# Shaping a minibinder against a Sphingobacterium BACON domain protein

The target was a BACON domain-containing protein from Sphingobacterium, and the sequence used may represent a single domain of it. The binding site spanned several strands and their neighbouring loops.

Target sequence: MKSQIMQILNRNKSFYLIVLLCAIFFSSCEKDQHVKPQVGTFDLVHEIPASIPAAGGSYALTIDATTNAFWIEAAAEANWVTISRKYGSAKVTQQVIVAKNNTSAERTATVLVKSTNGESVSLVFKQQK

Starting binder sequence: SRRERYMRIMSNPEERRSDLEVARRVRRDRRAAAGEPEEEEEELSEEEEEELFEETYDEVFPP

The predicted pose of the binder on its target:
Amino acid sequence: MKSQIMQILNRNKSFYLIVLLCAIFFSSCEKDQHVKPQVGTFDLVHEIPASIPAAGGSYALTIDATTNAFWIEAAAEANWVTISRKYGSAKVTQQVIVAKNNTSAERTATVLVKSTNGESVSLVFKQQK
Amino acid sequence: SRRERYMRIMSNPEERRSDLEVARRVRRDRRAAAGEPEEEEEELSEEEEEELFEETYDEVFPP
């Protein structure tokens, strides 16, 4: 059923005010449409040597998730690698501590650094006996 | 301050999504470490998001 009252809404405050407001918003206030959130890159820089001395050490790790966040996944066998900041936002710098190897064998641990942007990077710790 | 950082993050859609995703990960990892069963992820209300953020803040933003 067509209502004559509904047709007159363009002369009522609700219709032409809505059209006018939409035009203003379209040009100035569509933040999600006009200014897209930047999906940042994910950069990882570290000082971890390819072969870690048996004595262990402290090595810098910088994770730059830009506008994203990150988390670090480490298996239980990686308990000899201490990561103080397993979660973070934007850019975080920390020292990763590798304990002295008191075993009679070389050991290897793999740690995953994952970003909310969907990227994943492996950090491999190989330690001499 | 913590409250100021929270309000800034919650006013920015991409920071909100990213930081809340990490906060959910912190909670999931804590529950797994406690031996709790894995639960389905559900959409959170604003109140539930605030509670999650407060619960996990020190893990995401260490001093």

The 63-residue binder laid its second helix across target W71, Y87 and T116, while its C-terminal loop reached target R85 and S89. Each design was built on and compared with the best so far, called the template. All structures and binding outcomes here were computed, and none was measured.

## 1. E21S and V60N

Pairing E21S in helix 2 with V60N in helix 3 was predicted to diminish binding. Binder E21 had rested against target T116, while V60 had grazed target G88 and S89. A shorter serine and a polar asparagine may have suited those surfaces less well, but the new complex was too uncertain to tell.

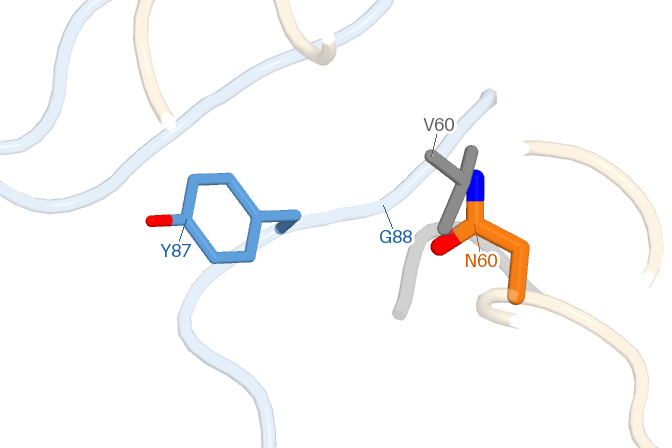
V60N overlaid on the template's pose near target Y87 and G88, with the old side chain gray, the new one orange and target residues blue. Dashes in these pictures mark polar contacts in a single prediction; the text counts only contacts that most of the models share.

## 2. D19F and R25E

With D19F and R25E in helix 2, the binder was predicted to bind more weakly. D19 had hydrogen-bonded to target S89, and R25 had lain against target W71. The design could not be placed reliably, but phenylalanine's side chain cannot form that bond, and glutamate might be repelled by nearby target E73.

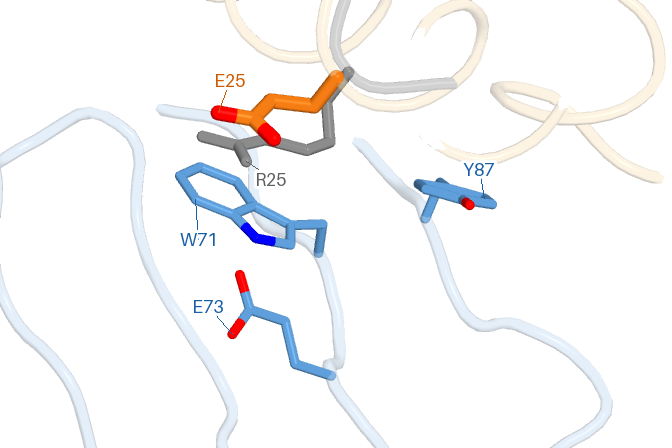
R25E overlaid on the template's pose beside target W71, E73 and Y87.

## 3. V26A and E49I

V26A in helix 2 and E49I in helix 3 were together predicted to diminish binding. V26 had touched target Y87, whereas E49 had no lasting partner. Reduced nonpolar cover for the tyrosine is a plausible cause, though no dependable arrangement emerged.

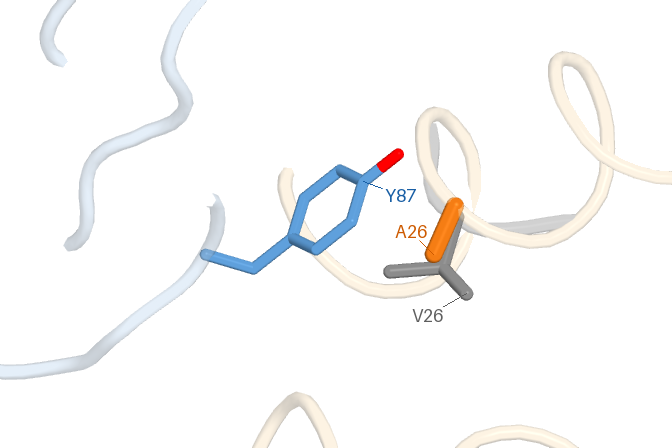
V26A overlaid on the template's pose next to target Y87.

## 4. E14D and F61R

E14D in helix 2 and F61R in the terminal loop left predicted binding about the same. Position 14 exchanged contact with target P37 for a faint touch on T67. R61 kept phenylalanine's contact with target S89 and added a hydrogen bond to it, as did the backbone of binder V60. Binder S18, however, lost its bonds to target N68 and T116, so gains and losses may have cancelled.

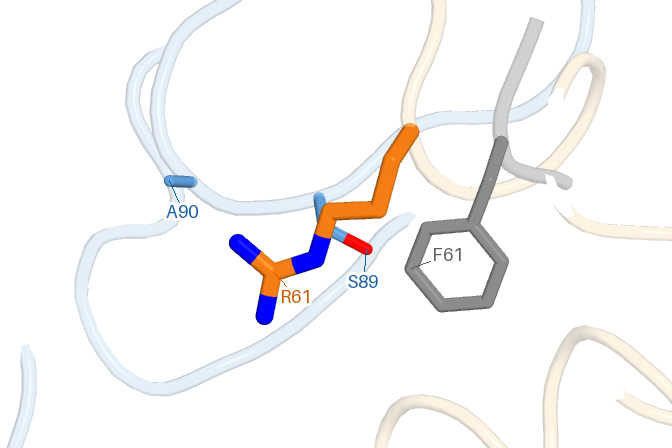
F61R beside target S89 and A90.

## 5. E14Y and S18A

E14Y and S18A, both in helix 2, were predicted to boost binding greatly. Y14 lay against target Q38, where glutamate had met P37. A18 gave up serine's hydrogen bonds to target N68 and T116 and simply nestled against N68, while binder R17 gained contact with target V35.

A broad aromatic ring and a small helix-favoring alanine may have fitted these loops better, though their contributions could not be separated. This design became the template.

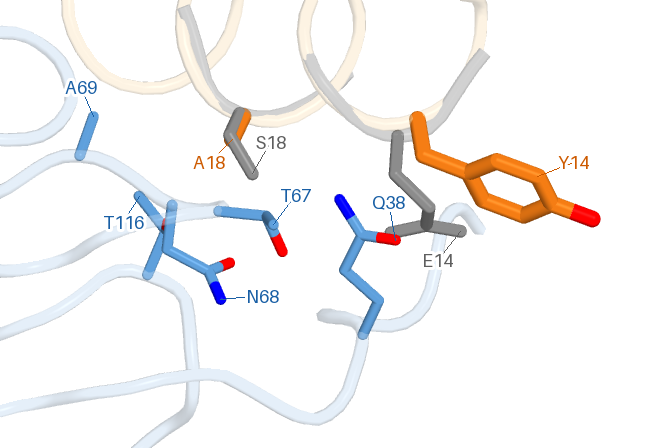
S18A and E14Y near target Q38, N68 and T116, with the old binder overlaid on the new pose.

## 6. Y14L and R25H

The design carrying Y14L and R25H was predicted to bind far more weakly. Leucine lost tyrosine's contact with target Q38 and only brushed T67. In the template, R25 touched target W71 and Y87 and formed a salt bridge with E73; the shorter, mostly neutral histidine kept only W71. The binder also shifted, bringing its V22 against target F70 but separating R17 from target V35 and breaking V60's backbone bond to target S89.

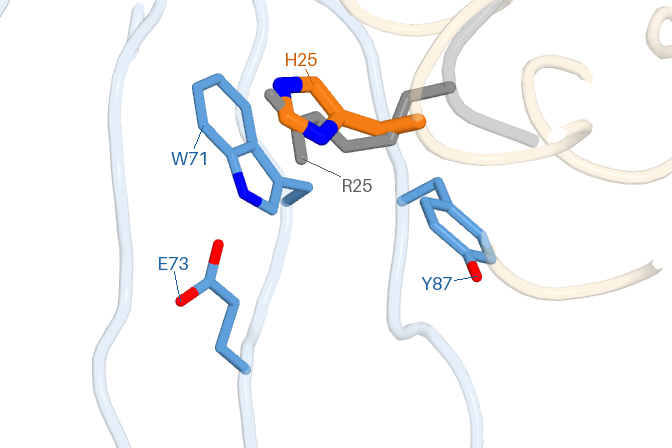
R25H with target W71, E73 and Y87.

## 7. A18M and E59K

Introducing A18M and E59K was predicted to diminish binding sharply. A18 had sat against target N68, and E59, in helix 3, against target Y87. Methionine may have crowded the loops, or the charge reversal may have been unwelcome near target R85. The modelled complex was too unreliable to decide.

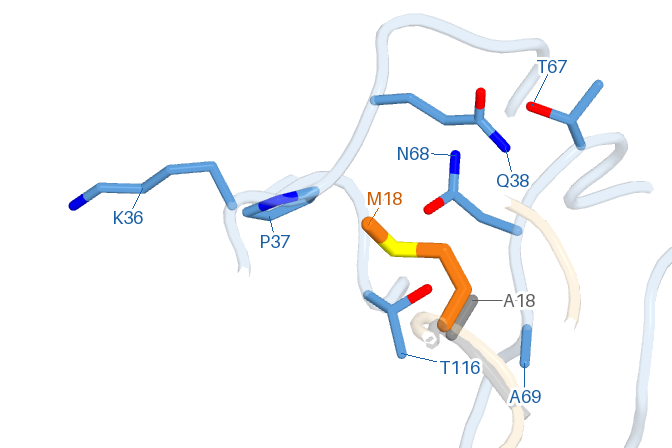
A18M overlaid on the template's pose among target P37, Q38, N68 and T116.

## 8. R25H and V26A

R25H combined with V26A gave a design predicted to bind much more weakly. The original pair had covered target W71 and Y87, with R25 also pairing with target E73. Shortening both probably stripped cover from the aromatic rings, although the new contacts could not be established.

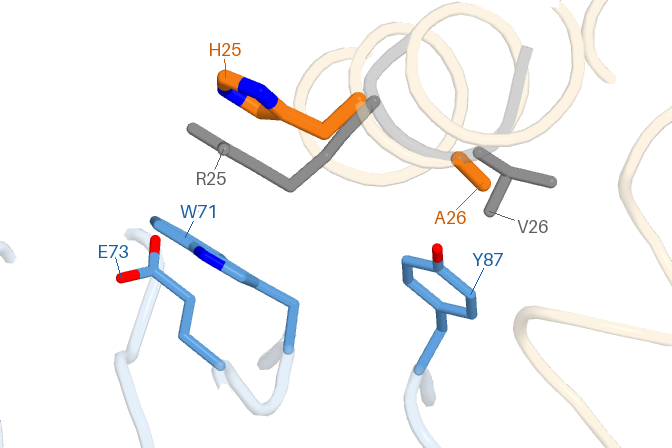
R25H and V26A overlaid on the template's pose by target W71, E73 and Y87.

## 9. D19K and R25I

D19K and R25I were predicted to diminish binding. Lysine preserved position 19's hydrogen bond to target S89 despite the reversed charge. Isoleucine still met target W71 but lost Y87 and the E73 salt bridge, suggesting that a nonpolar side chain did only part of arginine's job.

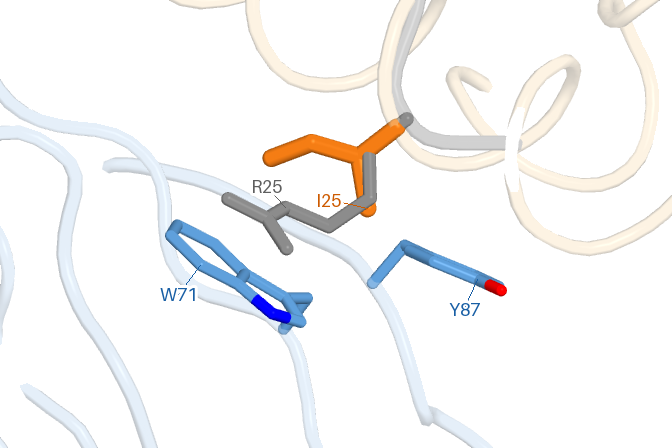
R25I near target W71 and Y87, with the old binder overlaid on the new pose.

## 10. E21V and V22I

The adjacent helix 2 changes E21V and V22I were predicted to diminish binding substantially. Position 21 stayed against target T116, while I22 kept valine's partners, target A69 and Y87, and added W71 and T116. These contacts do not explain the drop: touching more residues did not mean a better fit.

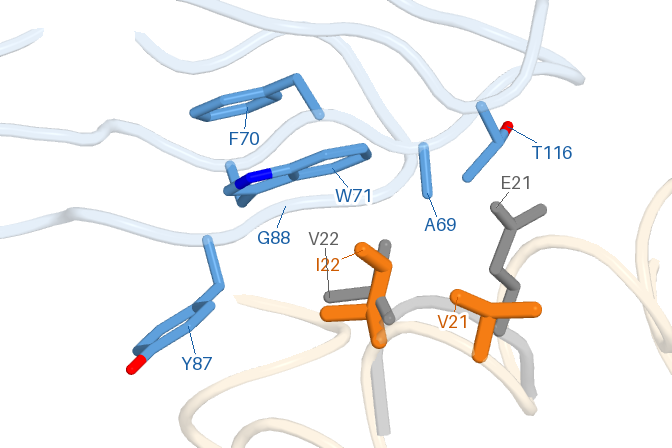
V22I and E21V among target A69, W71, Y87 and T116.

## 11. E59D and V60I

With E59D and V60I at the end of helix 3, the binder was predicted to bind more tightly. The shorter D59 loosened its contact with target Y87, only skimming it and R85. I60 settled against target G88, whereas valine had made a backbone-to-backbone hydrogen bond with S89.

Glycine leaves a strand's surface exposed, and the larger isoleucine may have covered it better. Both changes entered the template.

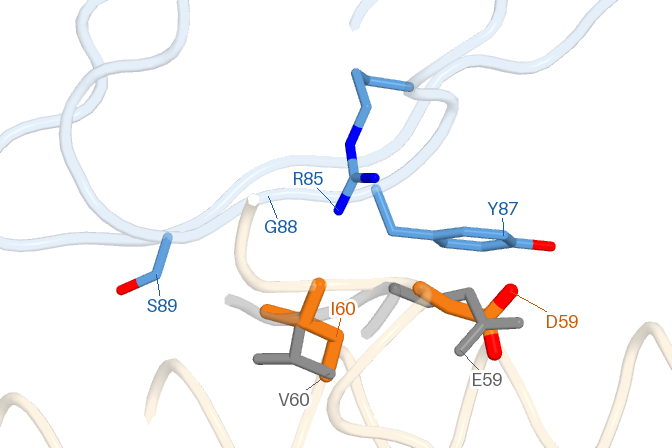
V60I and E59D near target R85, Y87, G88 and S89, with the old binder overlaid on the new pose.

## 12. Y6I, E43S, E47S and F61Y

Together, Y6I, E43S, E47S and F61Y were predicted to boost binding. Positions 6 in helix 1 and 47 in helix 3 had no persistent target partner before or after, and loop position 43 lost a marginal touch on target Q33. Y61 stayed against target S89 and hydrogen-bonded to it, whereas F61 had bonded to target R85 through its backbone.

Binder P13 gained contact with target V35 and binder E21 with target W71, while A18 moved from target N68 to T116. Binder D19 and D58 lost hydrogen bonds to target S89 and R85, respectively. Tyrosine's added hydroxyl is a tempting explanation, but it was not tested alone. All four changes were carried forward.

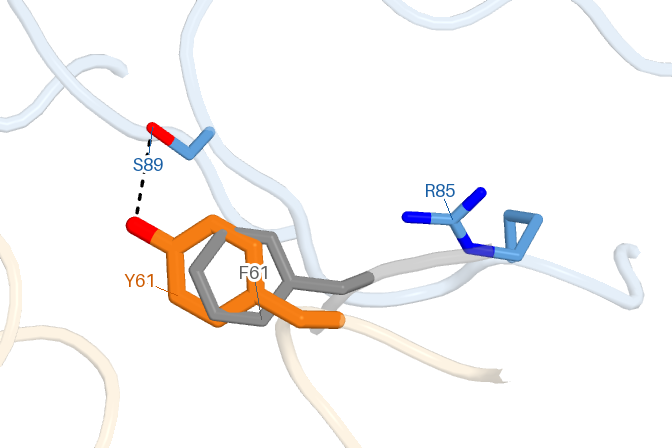
F61Y beside target R85 and S89.

## 13. D19N, R25H, V26A and I60V

The combination of D19N, R25H, V26A and I60V was predicted to diminish binding steeply. Position 19 remained peripheral, A26 still reached target Y87, and V60 retained target R85 and G88. H25 kept target W71 but lost the E73 salt bridge, a likely contributor to the decline. Binder Y61 also stopped resting against target S89.

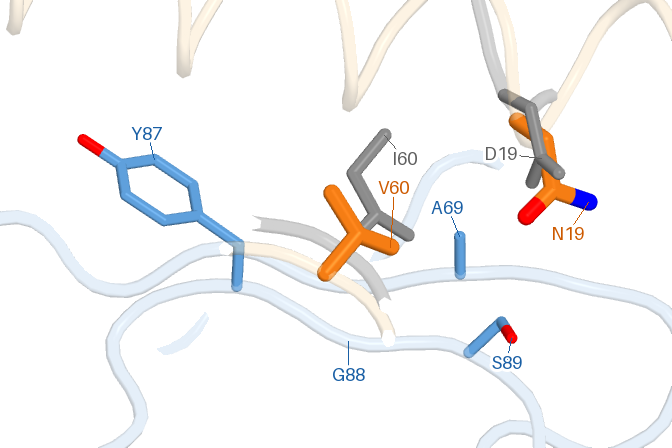
I60V and D19N with target A69, Y87, G88 and S89.

## 14. D19S and P62F

After D19S and P62F, the binder was predicted to bind far more weakly. Serine lost aspartate's light contacts with target A69 and S89, and phenylalanine lost proline's contact with target R85. Proline's rigid ring may have helped seat the terminal loop against that strand.

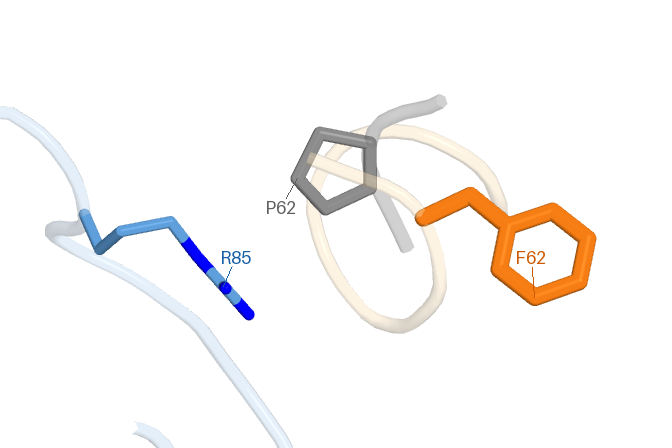
P62F near target R85.

## 15. Y14F, V22D, V26I and D59M

Y14F, V22D, V26I and D59M were predicted to diminish binding severely. Y14 had met target V35 and Q38, V22 had covered target A69 and Y87, and V26 and, faintly, D59 had also touched Y87. Burying a charge at position 22 could be costly, but with four changes and no trustworthy complex, the cause remained open.

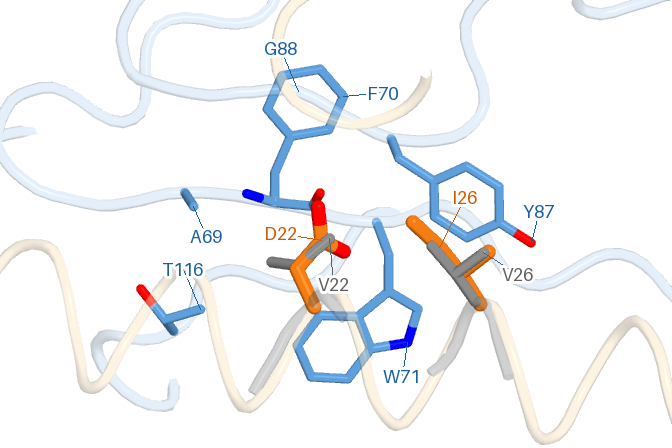
V22D and V26I overlaid on the template's pose near target A69, W71 and Y87.

## 16. V22F and V26W

The design with V22F and V26W was predicted to bind much more weakly. Both valines had lain against target Y87, with V22 also meeting target A69. Two large rings may have held helix 2 away from the strands, although the binder's placement was uncertain.

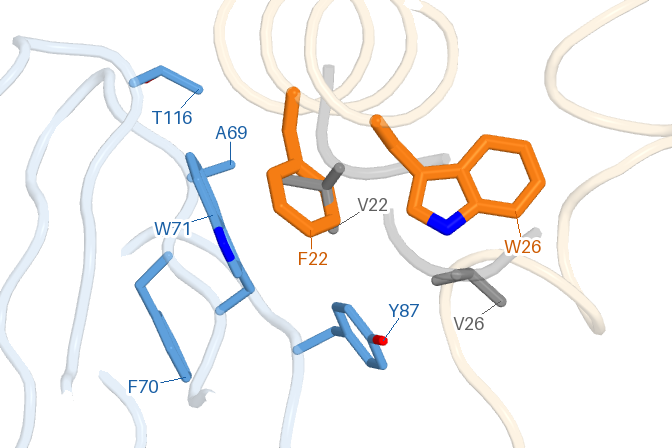
V22F and V26W with target A69, F70, W71 and Y87.

## 17. A18Q and E21P

A18Q and E21P were predicted to diminish binding greatly. Position 18 switched from target T116 to N68, while P21 lost target W71 and scarcely reached T116. Binder P13 and R17 lost a contact and a hydrogen bond, respectively, with target V35, and Y14 moved from target Q38 to K36 and P37. Proline lacks the backbone NH that a helix relies on, so it may have distorted helix 2.

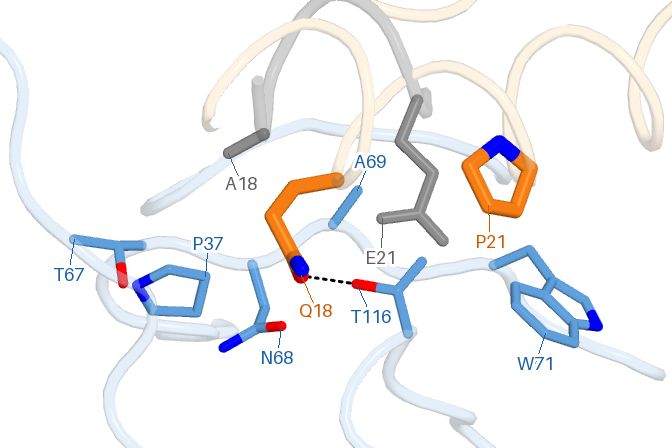
A18Q and E21P among target P37, N68, W71 and T116.

## 18. E21D and P62I

E21D with P62I produced a binder predicted to bind far more weakly. Aspartate kept the charge but lost target W71 and most of the T116 contact, suggesting that glutamate's length mattered. I62 replaced proline's close fit against target R85 with a backbone hydrogen bond. Target S89 lost its bond to binder Y61 and regained one to D19.

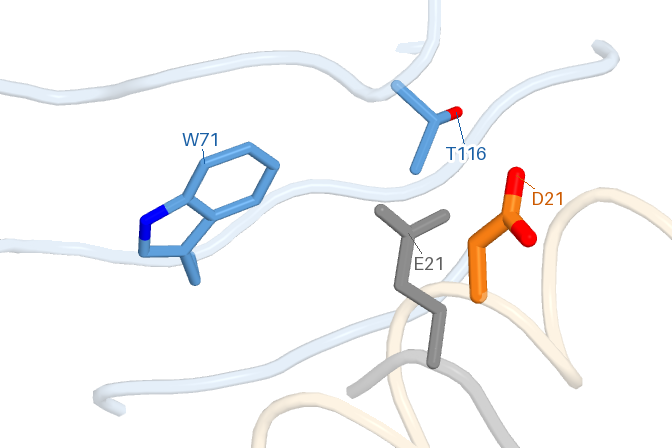
E21D beside target W71 and T116.

## 19. P13W, R17M, D19I and I60E

P13W, R17M, D19I and I60E were predicted to diminish binding by a wide margin. The binder adopted a different pose, in which position 13 lost target V35 and position 60 lost target R85 and G88. R17 had hydrogen-bonded to the target backbone at V35 and T116; methionine, lacking arginine's donors, lay against Y87 instead. Position 19 traded slight contacts with target A69 and S89 for one with T116.

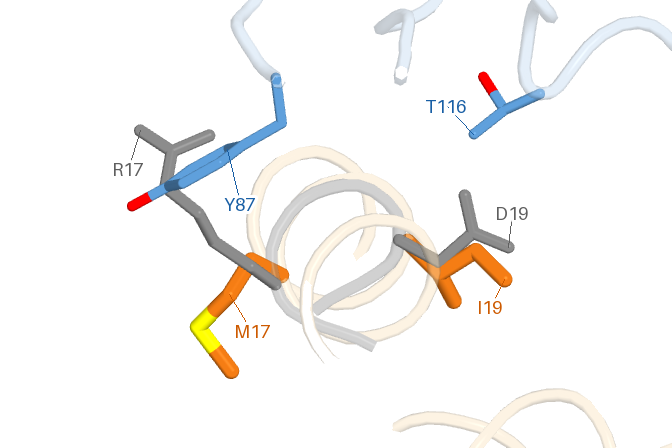
R17M and D19I near target Y87 and T116, with the old binder overlaid on the new pose.

## What this target wants from a binder

Design 12 was the best overall and was predicted to bind far more tightly than the start, in a confidently modelled complex. It carried Y6I, E14Y, S18A, E43S, E47S, E59D, V60I and F61Y.

Final binder sequence: SRRERIMRIMSNPYERRADLEVARRVRRDRRAAAGEPEEEEESLSESEEEELFEETYDDIYPP

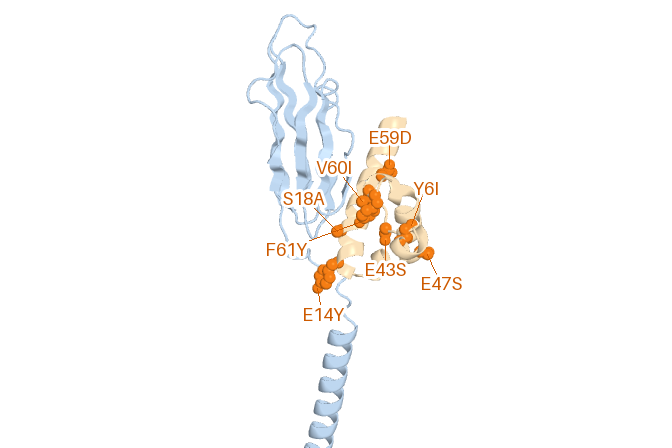
The final complex, with the target pale blue, the binder pale orange and side chains that differ from the start shown as orange spheres.

Changes always came in groups, so preferences at single positions are inferences. Against the target's loops, the predictions favored binder P13 and an aromatic Y14 by target V35 and Q38, R17 donating hydrogen bonds to the target backbone, and a small A18 by target T116.

Over the strands, they favored compact valines at binder positions 22 and 26 against target Y87, with D29 hydrogen-bonding to that tyrosine. Long side chains at binder E21 and R25 reached target W71, and R25 supplied a positive charge for target E73. Near the binder's C-terminus, the preferred set was nonpolar I60 over target G88, hydroxyl-bearing Y61 at target S89 and P62 against target R85.

The predictions disfavored designs that enlarged binder position 18, shortened 21, added bulk or charge at 22, resized 26, or replaced R17, R25 or P62.